The target is a lysozyme from Chitinibacteraceae, a member of an enzyme family that cuts the peptidoglycan of bacterial cell walls.

Target sequence: MAKLNAKTIAATVATLSLAATMLVKPFEGKRNVTYLDPIGIPTACYGHTGPTVRVGQVNTDAQCNALLEVDLASALADVDRCTPNLATSPRAAFTSLAFNIGGAKYCASSLAKKANAGDLRGACAELSRWVYAAGKPLNGLIKRRAAERAICEQDMHRRSG

Starting binder, a 63-residue minibinder: MERAVRRFIERQWEILGDSPRQFRQTLRDVADDPDDAAAFPDLAGMTPEELAEFRRRLAAVLR

Predicted structure:
């Protein structure tokens, strides 16, 4: 079981709150009524899927936030596993990326390698590369990755010189 | 046109199915931004009017 001291809990809550509020909610569509996605998968809220999701279910905003927190916590677990010991801001940014692209792609990424090598500024810069679909950059991805990079780097200007 | 939209969706799922949120974002970006739509080779042969209709139908699927 992961450590459950007050500092660890507070850091995790701060990470999830930052990722949800600043990154995921602005860029994800939200639908309170469960629907079928274009491939026929029952989908709720901020893109939540799973065995309990049924088309036609109506979710409150509080229920949607709870589902988002579960899904973000899953993405955070992947980030923590593959790139341990991140400060809150890069941890939130990389969690947002892993939420969008999936943990497997995150863990295999050059971004994760740079983070583990101690090159955190280089890892933040790698976010800008995740803008492609079908070999072409998309404006929506460019905007999303730029927001993630800004969060990733926001506390780096506070280092003593 | 409906067939073209379905083929596009299925093609993106083949590429991005291991990242379902990335798949859905790609479809939203294409529906919402003609420059993002024009970036796809699958759609390169469409006139501007055809592309606009494609994007409207895709948006309807995503609603």
């Amino acid at each position: 079981m992961a450590k459950l001291n007050a500092k660890t809990i507070a850091a995790t809550v701060a990470t999830l709150s930052l990722a949800a509020t600043m990154l995921v909610k602005p860029f994800e569509g939200k639908r309170n009524v469960t629907y079928l996605d274009p491939i026929g998968i029952p989908t709720a809220c901020y893109g939540h899927t799973g065995p309990t999701v049924r088309v036609g279910q109506v979710n409150t905003d509080a229920q949607c936030n709870a589902l988002l927190e579960v899904d973000l916590a899953s993405a955070l677990a992947d980030v923590d596993r593959c790139t341990p010991n991140l400060a809150t801001s890069p941890r939130a940014a990389f969690t947002s990326l892993a939420f969008n692209i999936g943990g497997a792609k995150y863990c295999a990424s050059s971004l994760a390698k740079k983070a583990n090598a101690g090159d955190l500024r280089g890892a933040c810069a790698e976010l800008s590369r995740w803008v492609y679909a079908a070999g072409k950059p998309l404006n929506g991805l460019i905007k999303r990755r730029a927001a993630e990079r800004a969060i990733c780097e926001q506390d780096m200007h506070r280092r003593s010189g | 046109m409906e067939r073209a939209v379905r083929r596009f969706i299925e093609r993106q799922w083949e590429i991005l199915g291991d990242s379902p949120r990335q798949f859905r974002q790609t479809l939203r970006d294409v529906a919402d931004d003609p420059d993002d739509a024009a970036a796809f080779p699958d759609l390169a042969g469409m006139t501007p009017e055809e592309l606009a209709e494609f994007r409207r139908r895709l948006a309807a699927v995503l609603r």

The site spans several parts of the target: a stretch from D37 to I41, the Y46 and G47 loop, helical residues including D71, F99 to I101 and K105, and a segment from Y132 to R144. All structures here are computed, and the effect of each substitution is inferred from those predictions rather than measured. Each step alters the running best, initially the starting binder, and is compared with it.

The first step makes S to E at position 19 and F to Y at position 40, a pair expected to hurt. The binder's loop residue S19 hydrogen-bonds to the target's I101 backbone and K105, whereas glutamate merely rests against I101. Tyrosine gains a backbone hydrogen bond to target A133 but gives up phenylalanine's contacts with A134 and L138. Either loss could matter, and neither substitution is kept.

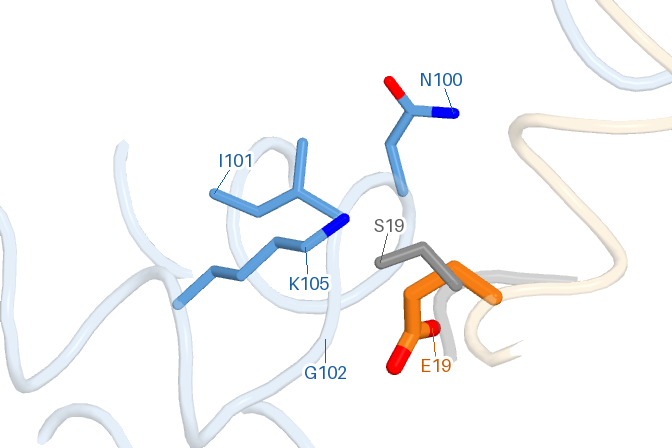
S to E at position 19 is shown near target N100, I101 and K105, with the old side chain gray, the new one orange and target residues blue. The close-ups each come from a single predicted structure, whose polar contacts are dashed; a bond that most other predictions lack is treated as absent in the text.

Next come D to T at position 36 and A to L at position 39, both in the binder's third helix. They are predicted to destabilize the complex. Aspartate lies against target L138 and N139 and hydrogen-bonds to the N139 backbone, while threonine only grazes them. Leucine adds contact with target P137, apparently too little to compensate. The starting binder stays.

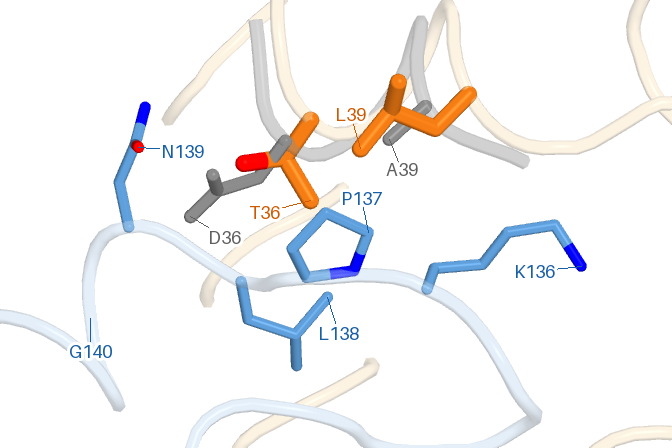
D to T at position 36 and A to L at position 39, beside target K136 to G140.

D to W at position 36 with A to Q at position 39 is expected to hurt greatly, and is dropped. The binder can no longer be placed reliably, so the new contacts are unknown. A bulky indole may be a poor replacement for the short aspartate beside target N139, though glutamine could share the blame.

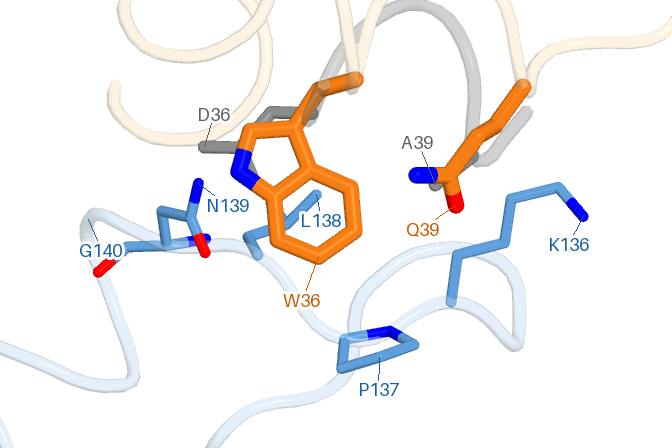
D to W at position 36 and A to Q at position 39, with target K136 to G140.

S to Q at position 19 and R to E at position 21 are predicted to destabilize the complex severely, and both are discarded. R21, in the binder's second helix, forms a salt bridge with target D71 and hydrogen-bonds to the Y46 and G47 backbones. The variant's position is uncertain, but glutamate would plausibly be repelled by D71 and cannot donate those hydrogen bonds.

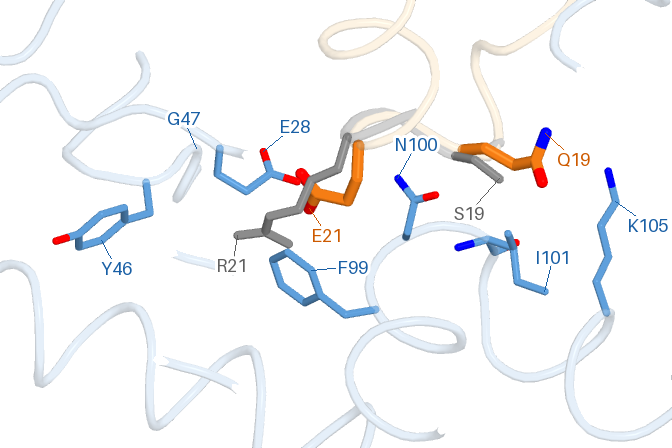
R to E at position 21 and S to Q at position 19, near target Y46, G47, N100 and I101.

With Q to N at position 12 and A to I at position 39, the prediction is strong destabilization. Binder position 12 loses only a glancing contact with target A134, and isoleucine adds L138 to alanine's contact with K136. Farther away, binder W13 leaves target I41, and S19 loses its hydrogen bonds to I101 and K105 while gaining one to N100. This suggests a shifted fit, since the local changes explain little. The pair is set aside.

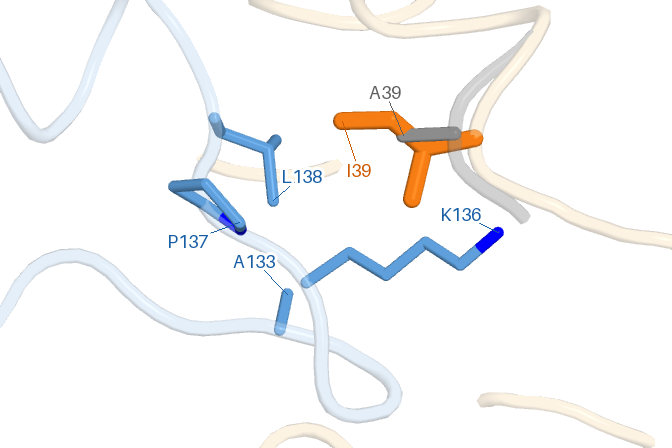
A to I at position 39, beside target A133, K136 and L138.

S to N at position 19 plus R to K at position 24 is expected to make little difference. Asparagine hydrogen-bonds to the target's N100 and I101 backbones, though no longer to K105. Lysine loses arginine's salt bridge with target D37 and hydrogen bond to G47, but remains a positive charge nearby. Gains and losses may cancel, and the running best is unchanged.

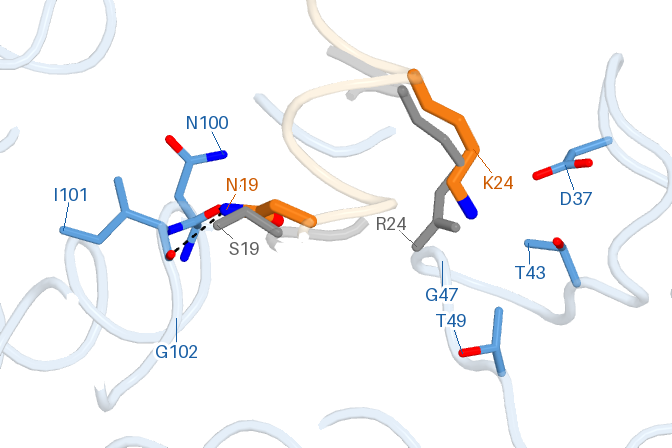
S to N at position 19 and R to K at position 24, among target D37, G47, N100 and I101.

The following step, R to Q at position 24 and D to Y at position 36, is expected to do serious harm and is not retained. No dependable arrangement emerges. Glutamine removes the charge facing target D37, while tyrosine puts a large ring where aspartate meets N139, so there are two plausible causes.

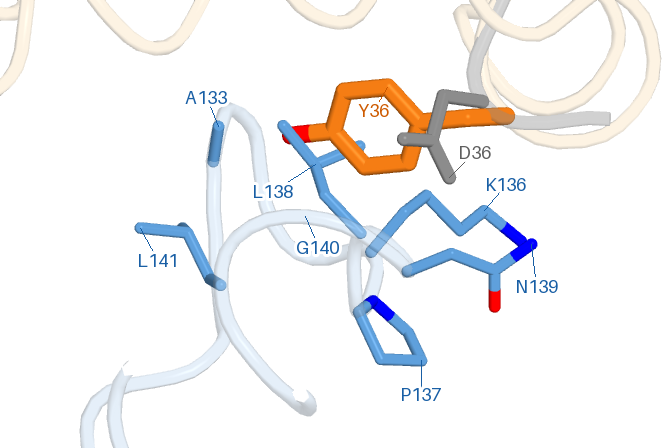
D to Y at position 36, laid onto the earlier design's pose near target L138 and N139.

D to E at position 36 and A to R at position 39 are predicted to destabilize the complex greatly, leaving the binder's placement unresolved. Glutamate preserves the charge but adds a methylene, which may overshoot the target's N139 backbone. Arginine's contribution cannot be separated here, and neither is kept.

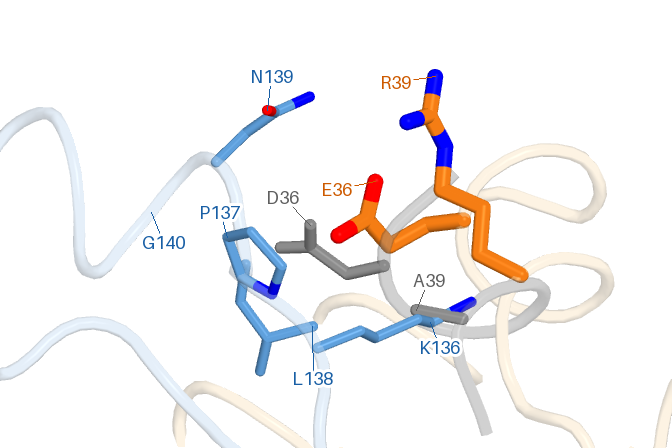
D to E at position 36 and A to R at position 39, alongside target K136 to G140.

Combining L to V at position 16 with D to E at position 36 is likewise expected to hurt badly. Again the modelled complex is too uncertain to read. The binder's L16 only brushes target K105, so suspicion falls on the glutamate shared with the previous step, although valine might also weaken the first helix. The starting binder remains.

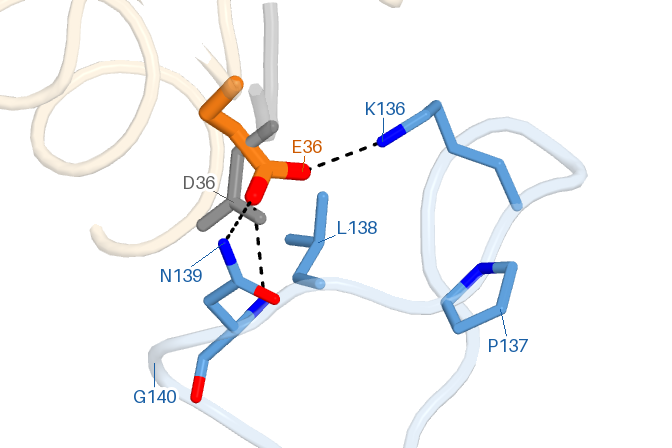
D to E at position 36, next to target L138, N139 and G140.

For R to K at position 21 and R to E at position 24, a large destabilization is predicted, and the pair is discarded. The new contacts cannot be trusted. Lysine lacks the branched guanidinium that lets arginine reach several target partners at once, and glutamate would set a negative charge against target D37.

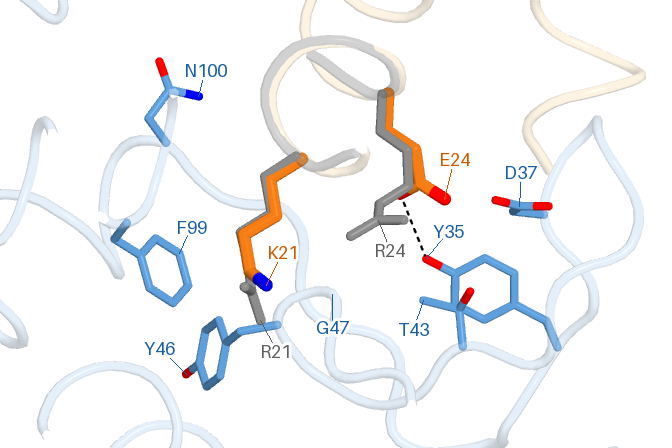
R to K at position 21 and R to E at position 24, near target D37, Y46 and G47.

D to E at position 35 and A to R at position 39 are predicted to stabilize the complex. Binder position 35 goes from skimming target N139 to hydrogen-bonding with it. Arginine trades alanine's K136 contact for contact with P137 and hydrogen bonds to the P137 backbone and N139. Longer polar side chains seem to reach this edge of the site, with binder D36 left intact. Both enter the running best.

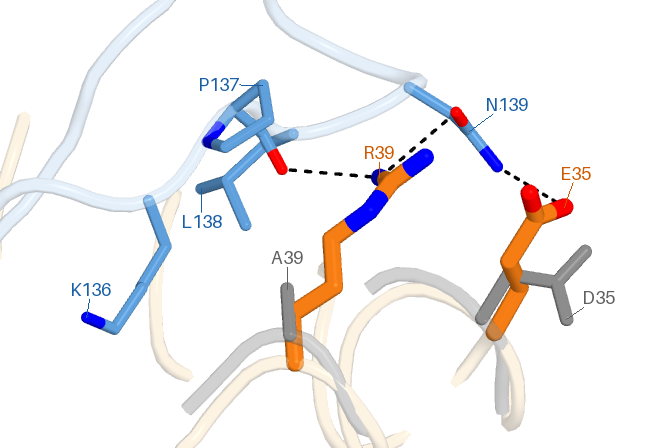
A to R at position 39 and D to E at position 35, beside target P137 and N139.

Q to D at position 25 and R to E at position 39 are expected to hurt. They form salt bridges with target R144 and K136 respectively, but aspartate also lies close to the negatively charged target E28. The hydrogen bonds of binder R39 disappear, as does the one from binder E35 to target N139. These costs appear to outweigh the new bridges, so Q25 and R39 stay.

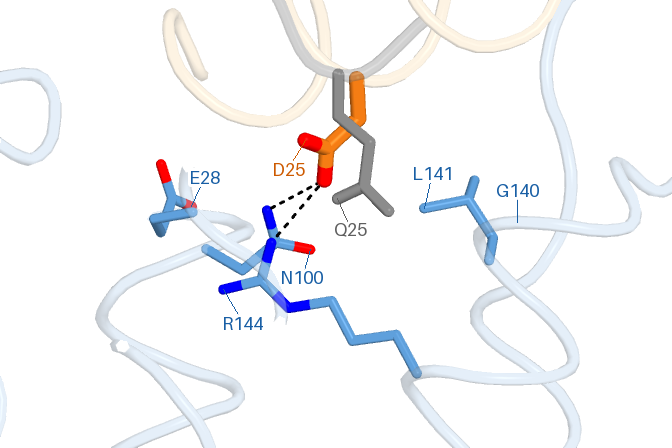
Q to D at position 25, among target E28, N100, L141 and R144.

I to M at position 15 together with D to N at position 36 is predicted to be strongly destabilizing. Methionine still touches target A134, and asparagine keeps aspartate's contacts with L138 and N139, so the contacts do not explain the result. Aspartate's charge may matter, but that is conjecture. Neither is carried forward.

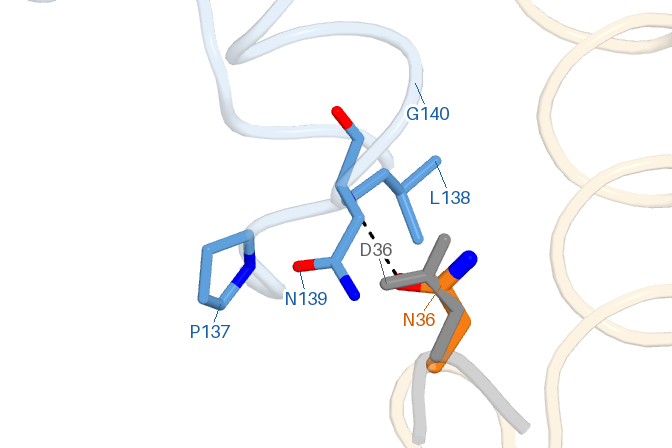
D to N at position 36, by target P137 to G140.

Q to L at position 22 and R to K at position 63 are expected to help, and both join the running best. Binder position 22 retains its backbone hydrogen bond to target N100, while its side chain moves from N100 and I101 to the nonpolar A133 and L141. The terminal lysine preserves a backbone hydrogen bond to target R31. Leucine's hydrophobic fit is the likelier cause, though it is not tested alone.

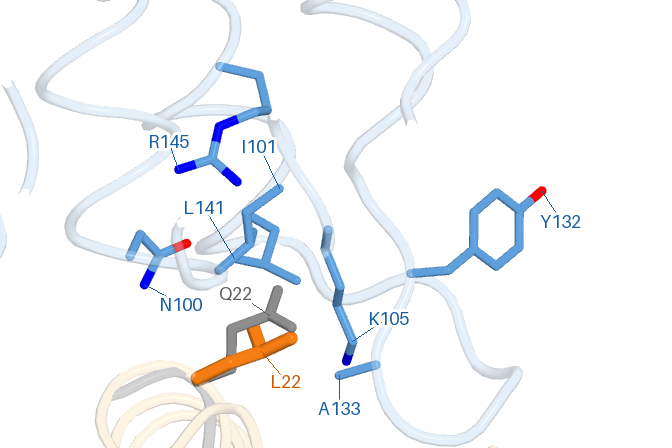
Q to L at position 22, near target N100, I101, A133 and L141.

R to L at position 21 and Q to S at position 25 are predicted to destabilize the complex sharply, and are dropped. Leucine still lies against target G47, F99 and N100, but loses the D71 salt bridge and the backbone hydrogen bonds. Serine reaches target N100 but not R144 or L141. Binder R24 also lets go of target D37 and G47, suggesting that these polar contacts support one another.

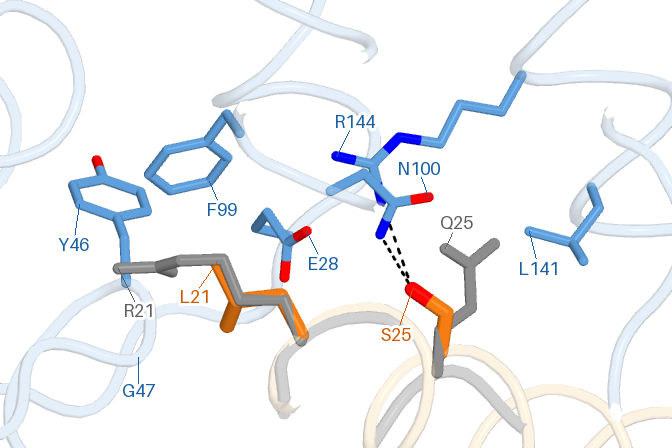
R to L at position 21 and Q to S at position 25, with target Y46, G47, N100 and R144.

D to R at position 42 and A to E at position 52 are expected to help, and both are kept. These positions, in the binder's fourth and fifth helices, make no consistent target contact before or after. Any benefit is presumably indirect, perhaps through the binder's own fold.

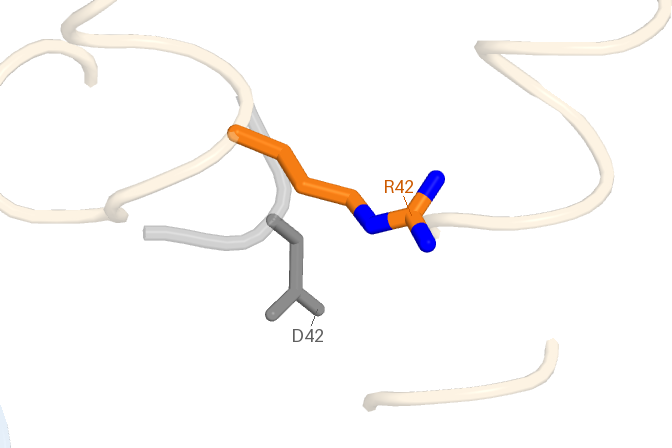
D to R at position 42, with no target residue close enough to draw.

The overall best therefore carries L22, E35, R39, R42, E52 and K63. Its complex is modelled confidently and is predicted to be far more stable than the starting one.

Final binder: MERAVRRFIERQWEILGDSPRLFRQTLRDVADDPEDAARFPRLAGMTPEELEEFRRRLAAVLK

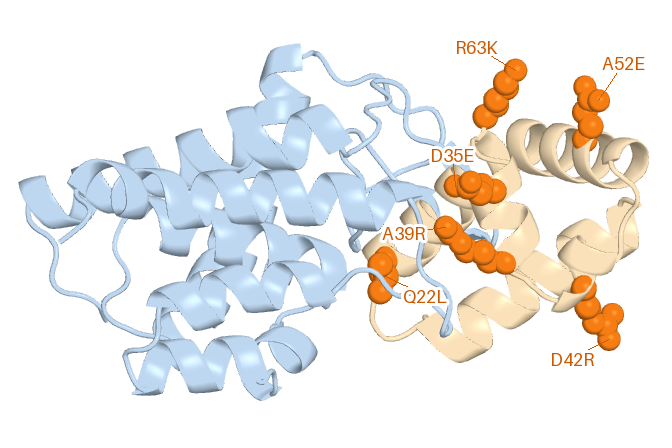
The whole final complex, with the target pale blue, the binder pale orange and side chains that differ from the start as orange spheres.

Because substitutions come in pairs, the lessons for individual positions are inferences. The predictions favor a second helix with arginine at position 21 for target D71 and the Y46 and G47 backbones, a positive charge at 24 facing D37, glutamine at 25 spanning N100 and R144, and leucine at 22 against A133 and L141. Just before it, serine or possibly asparagine at 19 suits the target's I101 backbone.

Around target P137 to N139, they favor aspartate at binder position 36, flanked by glutamate at 35 and arginine at 39. The binder's nonpolar I9, W13, F23, L27, V61 and L62 cover target P38, I39 and I41, although their importance is untested. The changes to avoid, on these predictions, are replacing D36 or R21 even conservatively, removing the positive charge at 24, shortening Q25, and gaining a salt bridge at the cost of established hydrogen bonds.